# Mutating a minibinder against a contact-dependent growth inhibition immunity protein

The binder covers a largely helical surface of its target, a contact-dependent growth inhibition system immunity protein from Nocardiopsaceae. Tyrosines and a cysteine lie in the middle of this patch, flanked by polar and charged side chains and by a loop carrying a histidine and an aspartate.

Target sequence: METPEEKYKNLSYLFNCYLHQDWTIEGENLSEVFDSSQALQNLSGGIQREAETLLAEEYDNQFLDDIFFGQWGAGYEPEADGLDDWQHVLKEIVRYCDRYTEVE

Starting design, a 94-residue minibinder: SRRRHRSRIKASELREFVEELKEKGALSPKSAEYFKRRAEEAVRDPAELYQSVRNLRMAVIILGDGELLRLVAALLEEAKRALEAELAEERRRQ

Folding the sequences together gives this model.
Amino acid sequence: METPEEKYKNLSYLFNCYLHQDWTIEGENLSEVFDSSQALQNLSGGIQREAETLLAEEYDNQFLDDIFFGQWGAGYEPEADGLDDWQHVLKEIVRYCDRYTEVE
Amino acid sequence: SRRRHRSRIKASELREFVEELKEKGALSPKSAEYFKRRAEEAVRDPAELYQSVRNLRMAVIILGDGELLRLVAALLEEAKRALEAELAEERRRQ
């Protein structure tokens, strides 16, 4: 069976390798982190698709907390972008990724 | 005594692994520096090493490099072995 890292590999990569415990070395918020890395910009389509898929699963906040903080070791918190929870963070990720895909 | 519980992974080997991920475009220079810095601390603590290798595994998955996938799996197994050995030794001392 596929693990969350395997199913959501691009999203997991974002958090494991950029939004880790010292994530502010890359930027002050999600937008700046995306803007700082060509690798993330190149993966924006995959990140967006995975964020949309995760939102479509309709997991509650507790489950998303366990994924992001527990499994992916996020140092980033929704408050860094003034957001209430991980569902709002996922929606913002989808919106930011539109900037780099520009495809309907 | 601390040396007897450490993994067989050297900090230089872990830093070389991180540098290769950076050179292949899987880590930004700043992210690579973070993991290199963490690697120095991690070789002294199997739990920290395990976490660092777990993080880096995602960069390997993104690359899709079969040889690096086998390497990172071996690194994870060694980190787990060292952690389990440390915990078993602590239990024997009690």

The binder meets this surface with a loop (positions 26 to 28), helix 2 and helix 3. Each round mutates the parent, meaning the best design so far. All structures and binding effects are predictions from modelled interfaces, and none is measured.

## Round 1: A26P

The binder is modified through A26P, and its predicted affinity holds about steady. This loop position hydrogen-bonds to target Y13 through its backbone. Proline keeps the bond and also rests against Y13, but the added contact brings no evident benefit, so alanine stays.

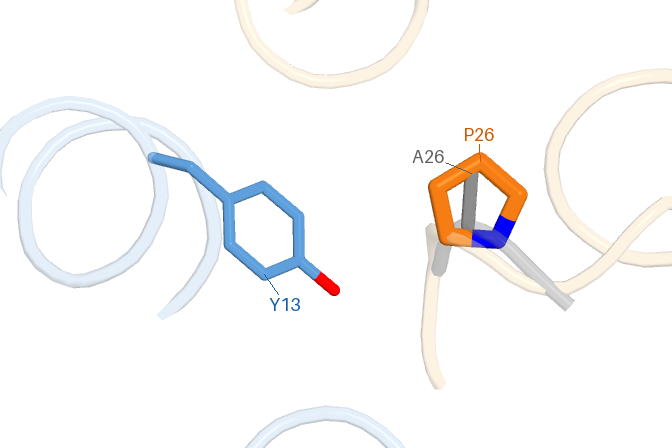
A26P beside target Y13, with the old side chain in gray, the new one in orange and target residues in blue. Here and below, any dashes link polar atoms that lie close in one sampled model; the text counts only contacts that most of the models share.

## Round 2: K30E+A59M

The complex with K30E+A59M is predicted to be much looser than with the parent. Binder K30, on helix 2, lies against target I25 and E26 and hydrogen-bonds to the I25 backbone. Binder A59, on helix 3, just grazes target Y13 and C17. The mutant cannot be placed reliably and is dropped. Charge repulsion from E26 or crowding by methionine could each be responsible.

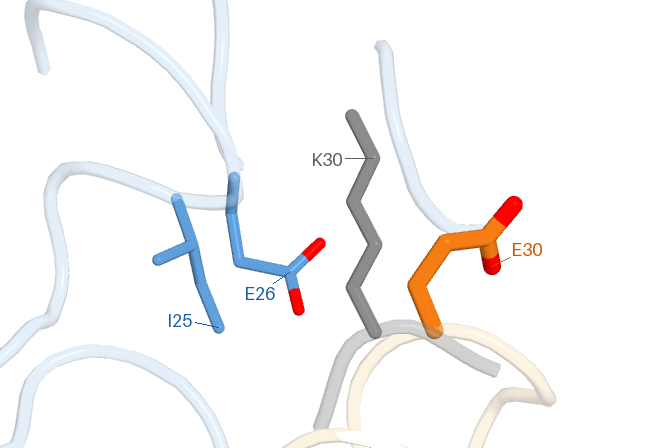
K30E with target I25 and E26.

## Round 3: A59N

After A59N, the binder shows a large predicted loss in affinity. No dependable binding mode emerges, and the parent stands. Since alanine only brushes target Y13 and C17, a plausible reading is that its methyl group sits in a gap too tight for a larger, polar amide.

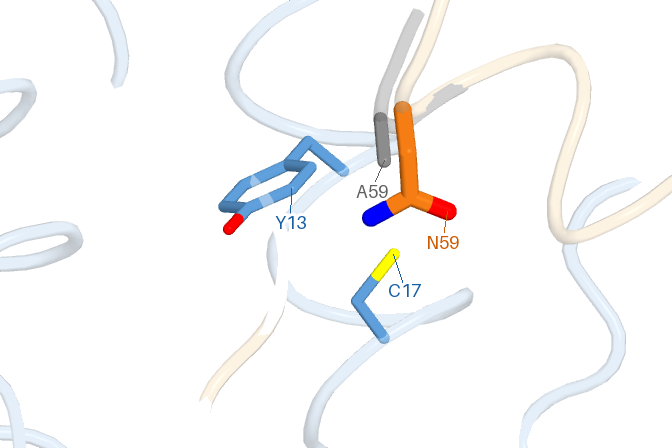
A59N with target Y13 and C17.

## Round 4: A59S+I62K

In the modelling, A59S+I62K appears to compromise binding severely. Binder I62 normally nestles among target K9, N10, Y13 and L43, whereas the mutant's placement is uncertain. Lysine would bring a positive charge near target K9, and serine would add polarity near Y13 and C17. Their effects cannot be separated, and neither is kept.

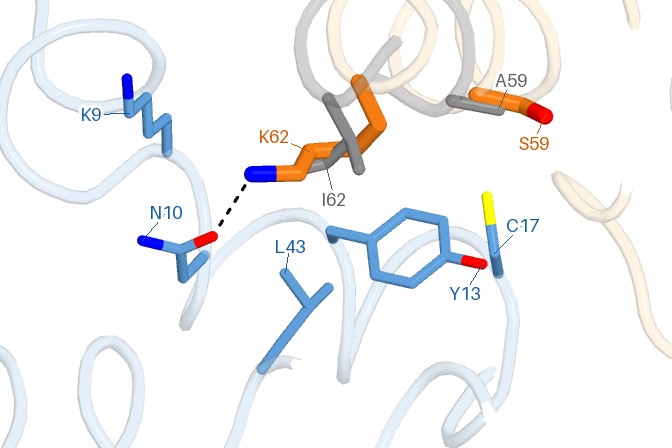
A59S+I62K with target K9, N10, Y13, C17 and L43.

## Round 5: K30Y

For K30Y, the predicted verdict is a gain. Tyrosine gives up lysine's hydrogen bond to the backbone of target I25 but still lies against I25 and E26. Its broad ring may cover the nonpolar isoleucine better than a flexible lysine does. This design becomes the parent.

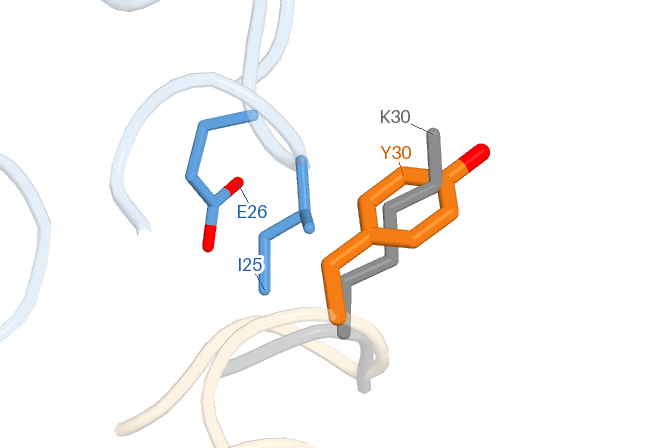
K30Y with target I25 and E26.

## Round 6: F35M+A59E

F35M+A59E is expected to lower affinity sharply. In the parent, F35 leans on target H20 and A59 on target Y13. The mutant yields no trustworthy complex and is discarded. Burying a carboxylate at position 59 could be costly, though losing the aromatic ring at 35 may also contribute.

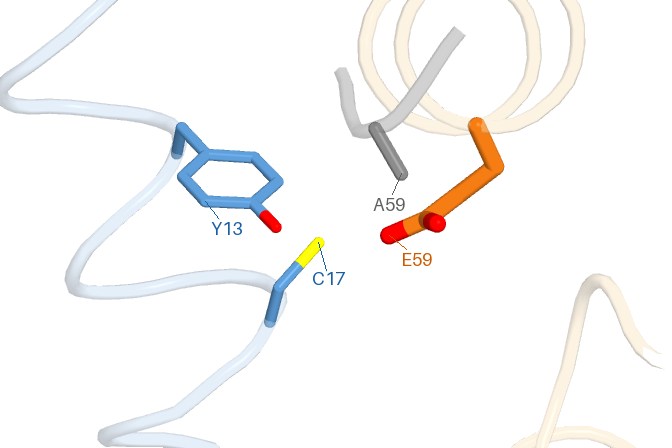
A59E with target Y13 and C17.

## Round 7: I61T

With I61T, the binder's predicted affinity falls steeply. Isoleucine on helix 3 spans target E5 and K9, while threonine reaches only K9. Charged side chains have nonpolar stems, and the smaller, more polar threonine probably covers them poorly. Isoleucine is retained.

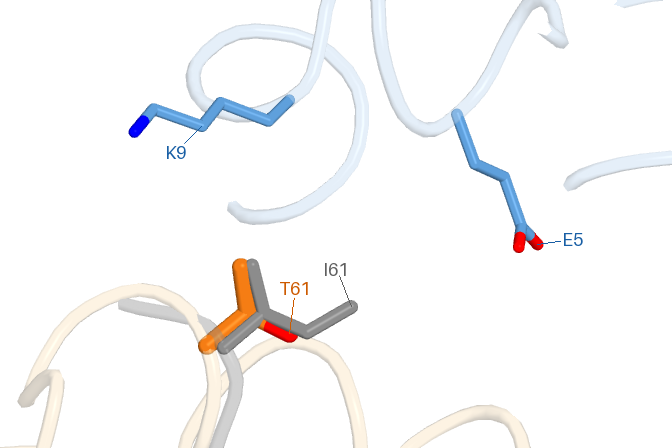
I61T with target E5 and K9.

## Round 8: L27F

The modelled complex bearing L27F is likely looser than the parent's. Either side chain touches target C17 from the binder's loop, but with phenylalanine, binder N55 no longer packs against target N16, nor binder M58 against target Y13. The larger ring may nudge helix 3 out of place. Leucine stays.

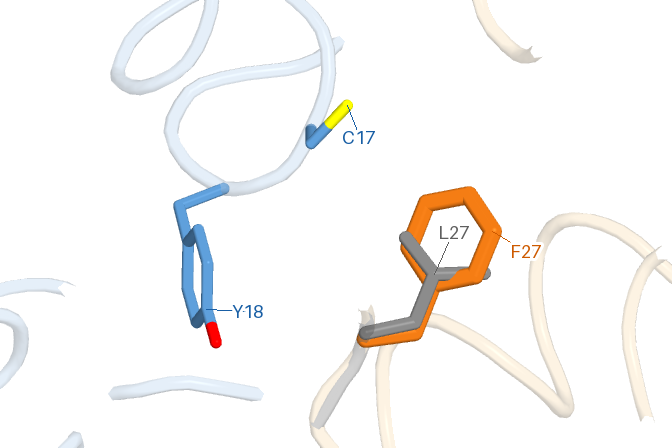
L27F with target C17 and Y18.

## Round 9: N55Q

After N55Q, the binder shows a predicted gain in affinity over the parent. Asparagine on helix 3 sits against target N16 and hydrogen-bonds to its backbone. Glutamine preserves both contacts and adds a bond to the backbone of target G73. Its extra methylene seems to let the amide bridge two separate stretches of the target. N55Q joins K30Y in the parent.

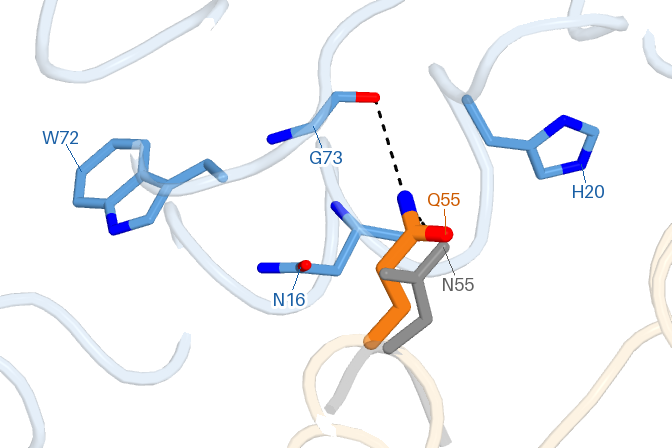
N55Q with target N16, H20, W72 and G73.

## Round 10: M58A+V72I

By computation, M58A+V72I appears roughly neutral. Binder M58 stretches across target K9, S12, Y13 and N16, and alanine retains only N16. Binder position 72, on helix 4, makes no consistent target contact with either side chain. The contacts do not explain why so much packing can go at so little cost. The parent is unchanged.

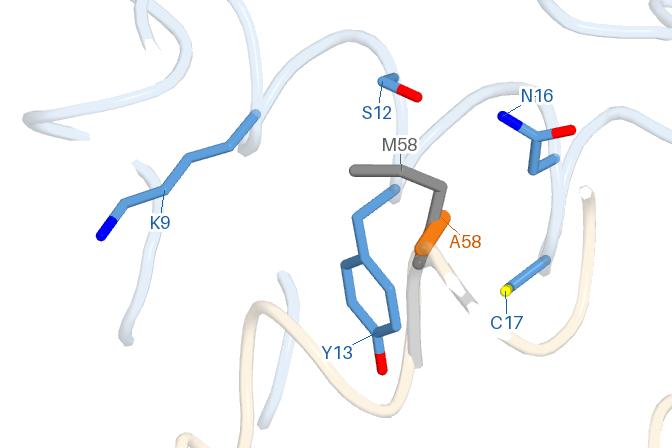
M58A with target K9, S12, Y13, N16 and C17.

## Round 11: L27W

The computed verdict on L27W is a large loss. Tryptophan still touches target C17 and adds a hydrogen bond to its backbone, while binder Y34 gains contact with target I25. However, binder R37 loses its salt bridge to target D22, and binder Q55 its bond to target G73. As with phenylalanine, bulk here seems to disturb contacts elsewhere, and the mutation is dropped.

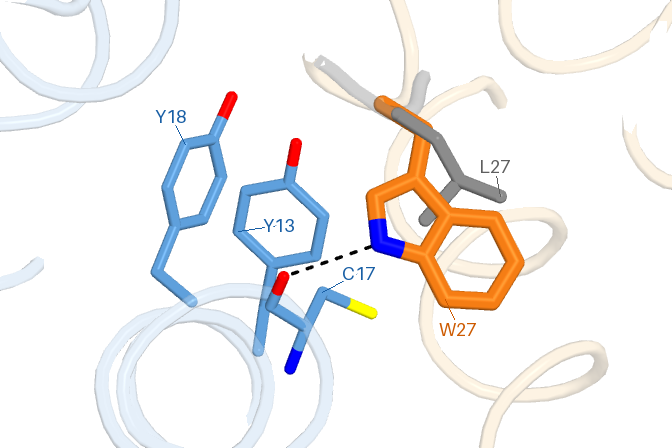
L27W with target Y13, C17 and Y18.

## Round 12: S28K+A59I

S28K+A59I is expected to weaken binding greatly. The parent's S28 rests on target Y18 and hydrogen-bonds to target E26, while A59 meets target Y13. The mutant has no reliable docked arrangement. Lysine may not reproduce serine's short-range bond, and branched isoleucine may not fit at 59. Neither is isolated or carried forward.

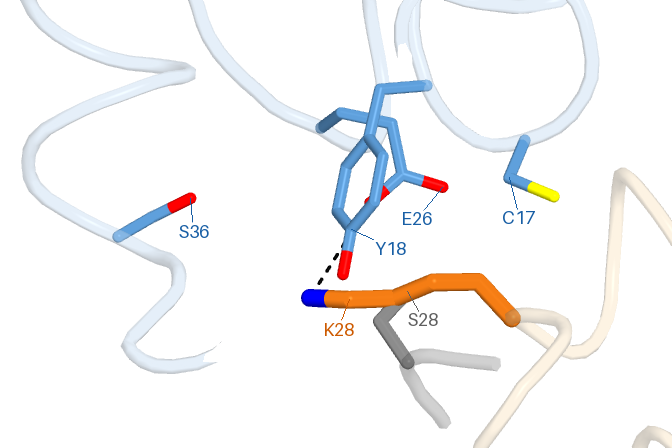
S28K with target C17, Y18, E26 and S36.

## Round 13: Q55S

When the binder takes Q55S, its predicted affinity falls. Serine still touches and hydrogen-bonds to target N16, but the bridge between the N16 and G73 backbones is gone. Binder S31 also loses its bond to target H20. This supports the idea that reach matters at position 55, and glutamine stays.

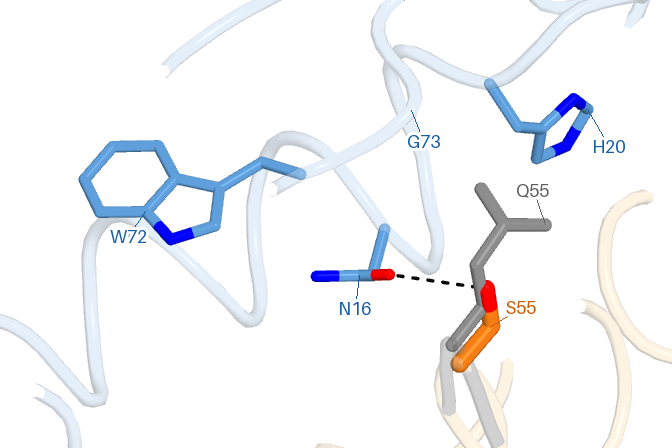
Q55S with target N16, H20, W72 and G73.

## Round 14: I61L

The complex with I61L is predicted to be looser than with the parent. Like threonine, leucine holds on to target K9 but loses E5. Because leucine matches isoleucine in size and is similarly nonpolar, shape probably matters here too. The parent keeps isoleucine.

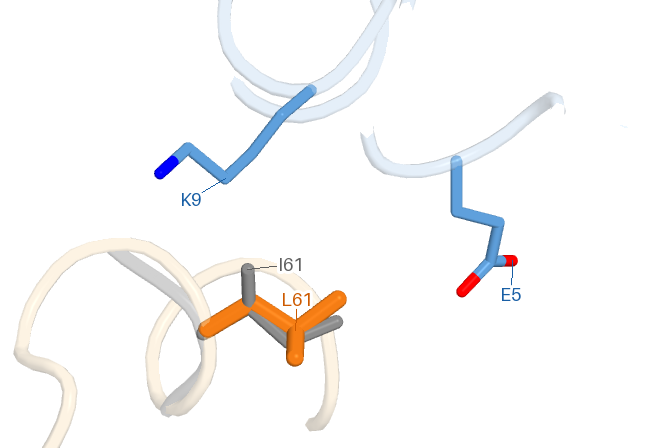
I61L with target E5 and K9.

## Round 15: I62M

After I62M, the binder shows a loss in computed affinity. Methionine retains target Y13 and L43 but trades N10 for K9, while binder I61 loses its own contact with K9. The longer, flexible chain may intrude on its neighbour's packing. It is not adopted.

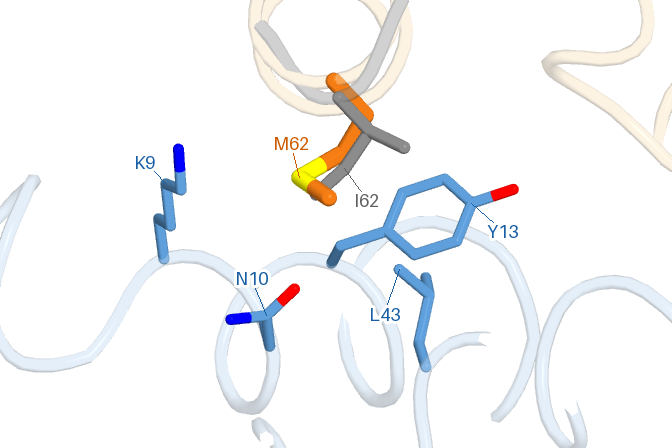
I62M with target K9, N10, Y13 and L43.

## Round 16: A26G+Y30K

In the predictions, A26G+Y30K appears to boost binding. Glycine keeps the backbone hydrogen bond to target Y13, and the restored lysine touches target I25 without tyrosine's contact to E26. These contacts do not account for the gain. Since tyrosine was favored over lysine earlier, glycine may be helping the loop settle, but it is not tested alone. Both mutations enter the parent, alongside N55Q.

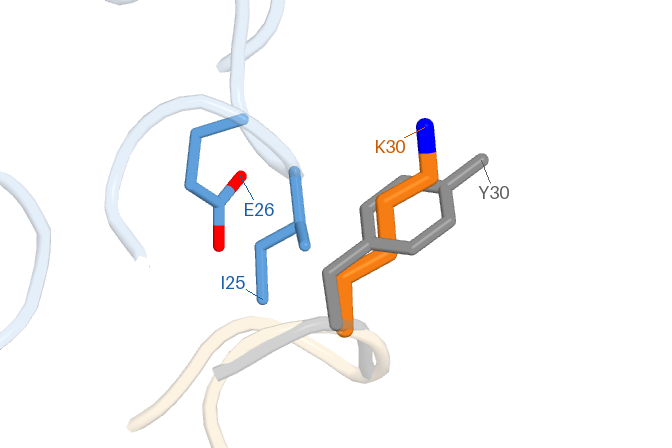
Y30K with target I25 and E26.

## Round 17: R37E

For R37E, the predicted verdict is a loss. Arginine on helix 2 forms a salt bridge with target D22, whereas glutamate finds no lasting partner, and binder F35 also slips off target H20. The charge reversal probably turns attraction into repulsion. Arginine remains.

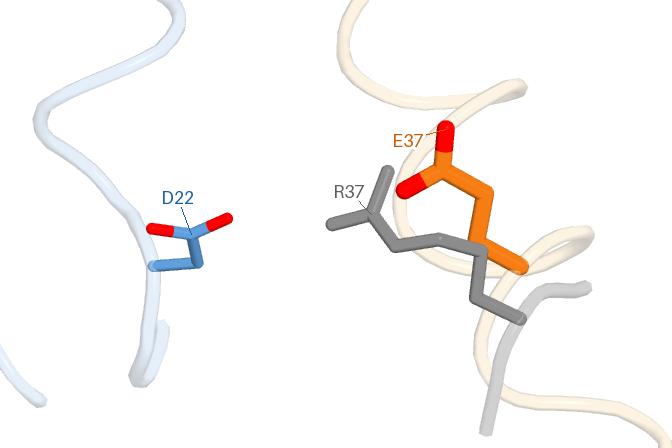
R37E with target D22.

## Round 18: S28P

S28P is expected to leave affinity essentially intact. Proline stays against target Y18 and replaces serine's hydrogen bond to E26 with packing, while binder S31 gains packing against target H20. The exchanges may roughly cancel, and the parent keeps serine.

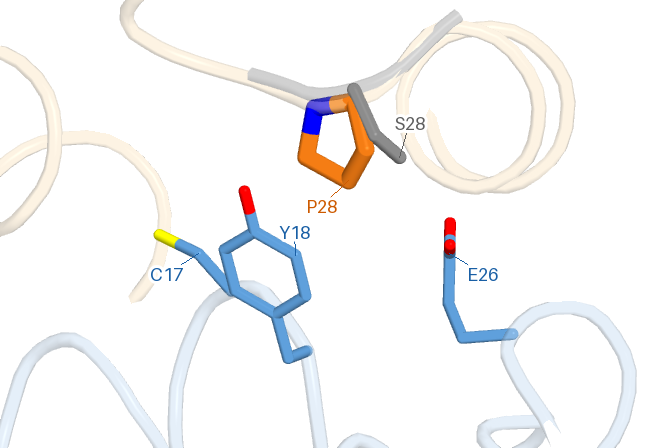
S28P with target C17, Y18 and E26.

## Round 19: Y34R

The binder is modified through Y34R, and its predicted affinity drops. Arginine keeps tyrosine's contacts with target H20 and D22, reaches I25 and forms a salt bridge with D22. Binder R38 also pairs with D22, and the binder's S28 backbone bonds to target Y18. In exchange, binder R37 loses its salt bridge and binder S31 loses hydrogen bonds to target H20 and E26. The new network seems worth less than the one it displaces, so tyrosine stays.

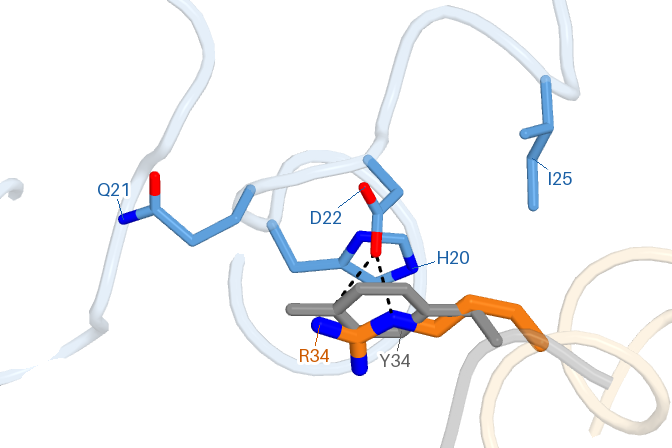
Y34R with target H20, Q21, D22 and I25.

## The resulting design: A26G+N55Q

The best design is the parent from round 16, which is predicted to bind far better than the start and has a confidently modelled interface. With position 30 back to lysine, its net mutations are A26G+N55Q.

Final sequence: SRRRHRSRIKASELREFVEELKEKGGLSPKSAEYFKRRAEEAVRDPAELYQSVRQLRMAVIILGDGELLRLVAALLEEAKRALEAELAEERRRQ

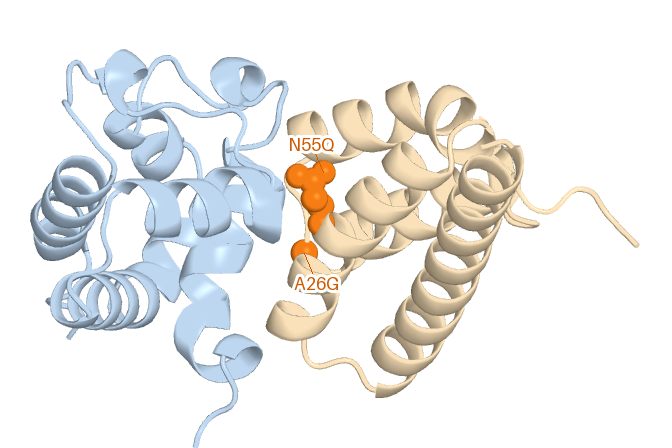
The whole final complex, with the target in pale blue, the binder in pale orange and side chains that differ from the start as orange spheres.

## What this target wants from a binder

Near target Y13 and C17, the predictions favor modest side chains: leucine over aromatic rings at binder position 27, and alanine at 59. Every design replacing A59 fares far worse, although only asparagine is tested alone. Position 26 bonds through its backbone, and glycine there is favored in combination with K30. With A26, tyrosine is preferred at 30.

On helix 3, the predictions favor glutamine at 55, long enough to link the backbones of target N16 and G73. They also favor isoleucine at both 61, against target E5 and K9, and 62, against target N10, Y13 and L43. Binder M58 looks replaceable despite its broad contact, at least alongside V72I.

Around target H20, D22 and E26, the favored arrangement has tyrosine at binder position 34, positively charged arginine at 37 and the hydrogen bonds of S31 intact, with serine or proline at 28. The models argue against an acid at 37, and against mutations that win local contacts while displacing established ones elsewhere.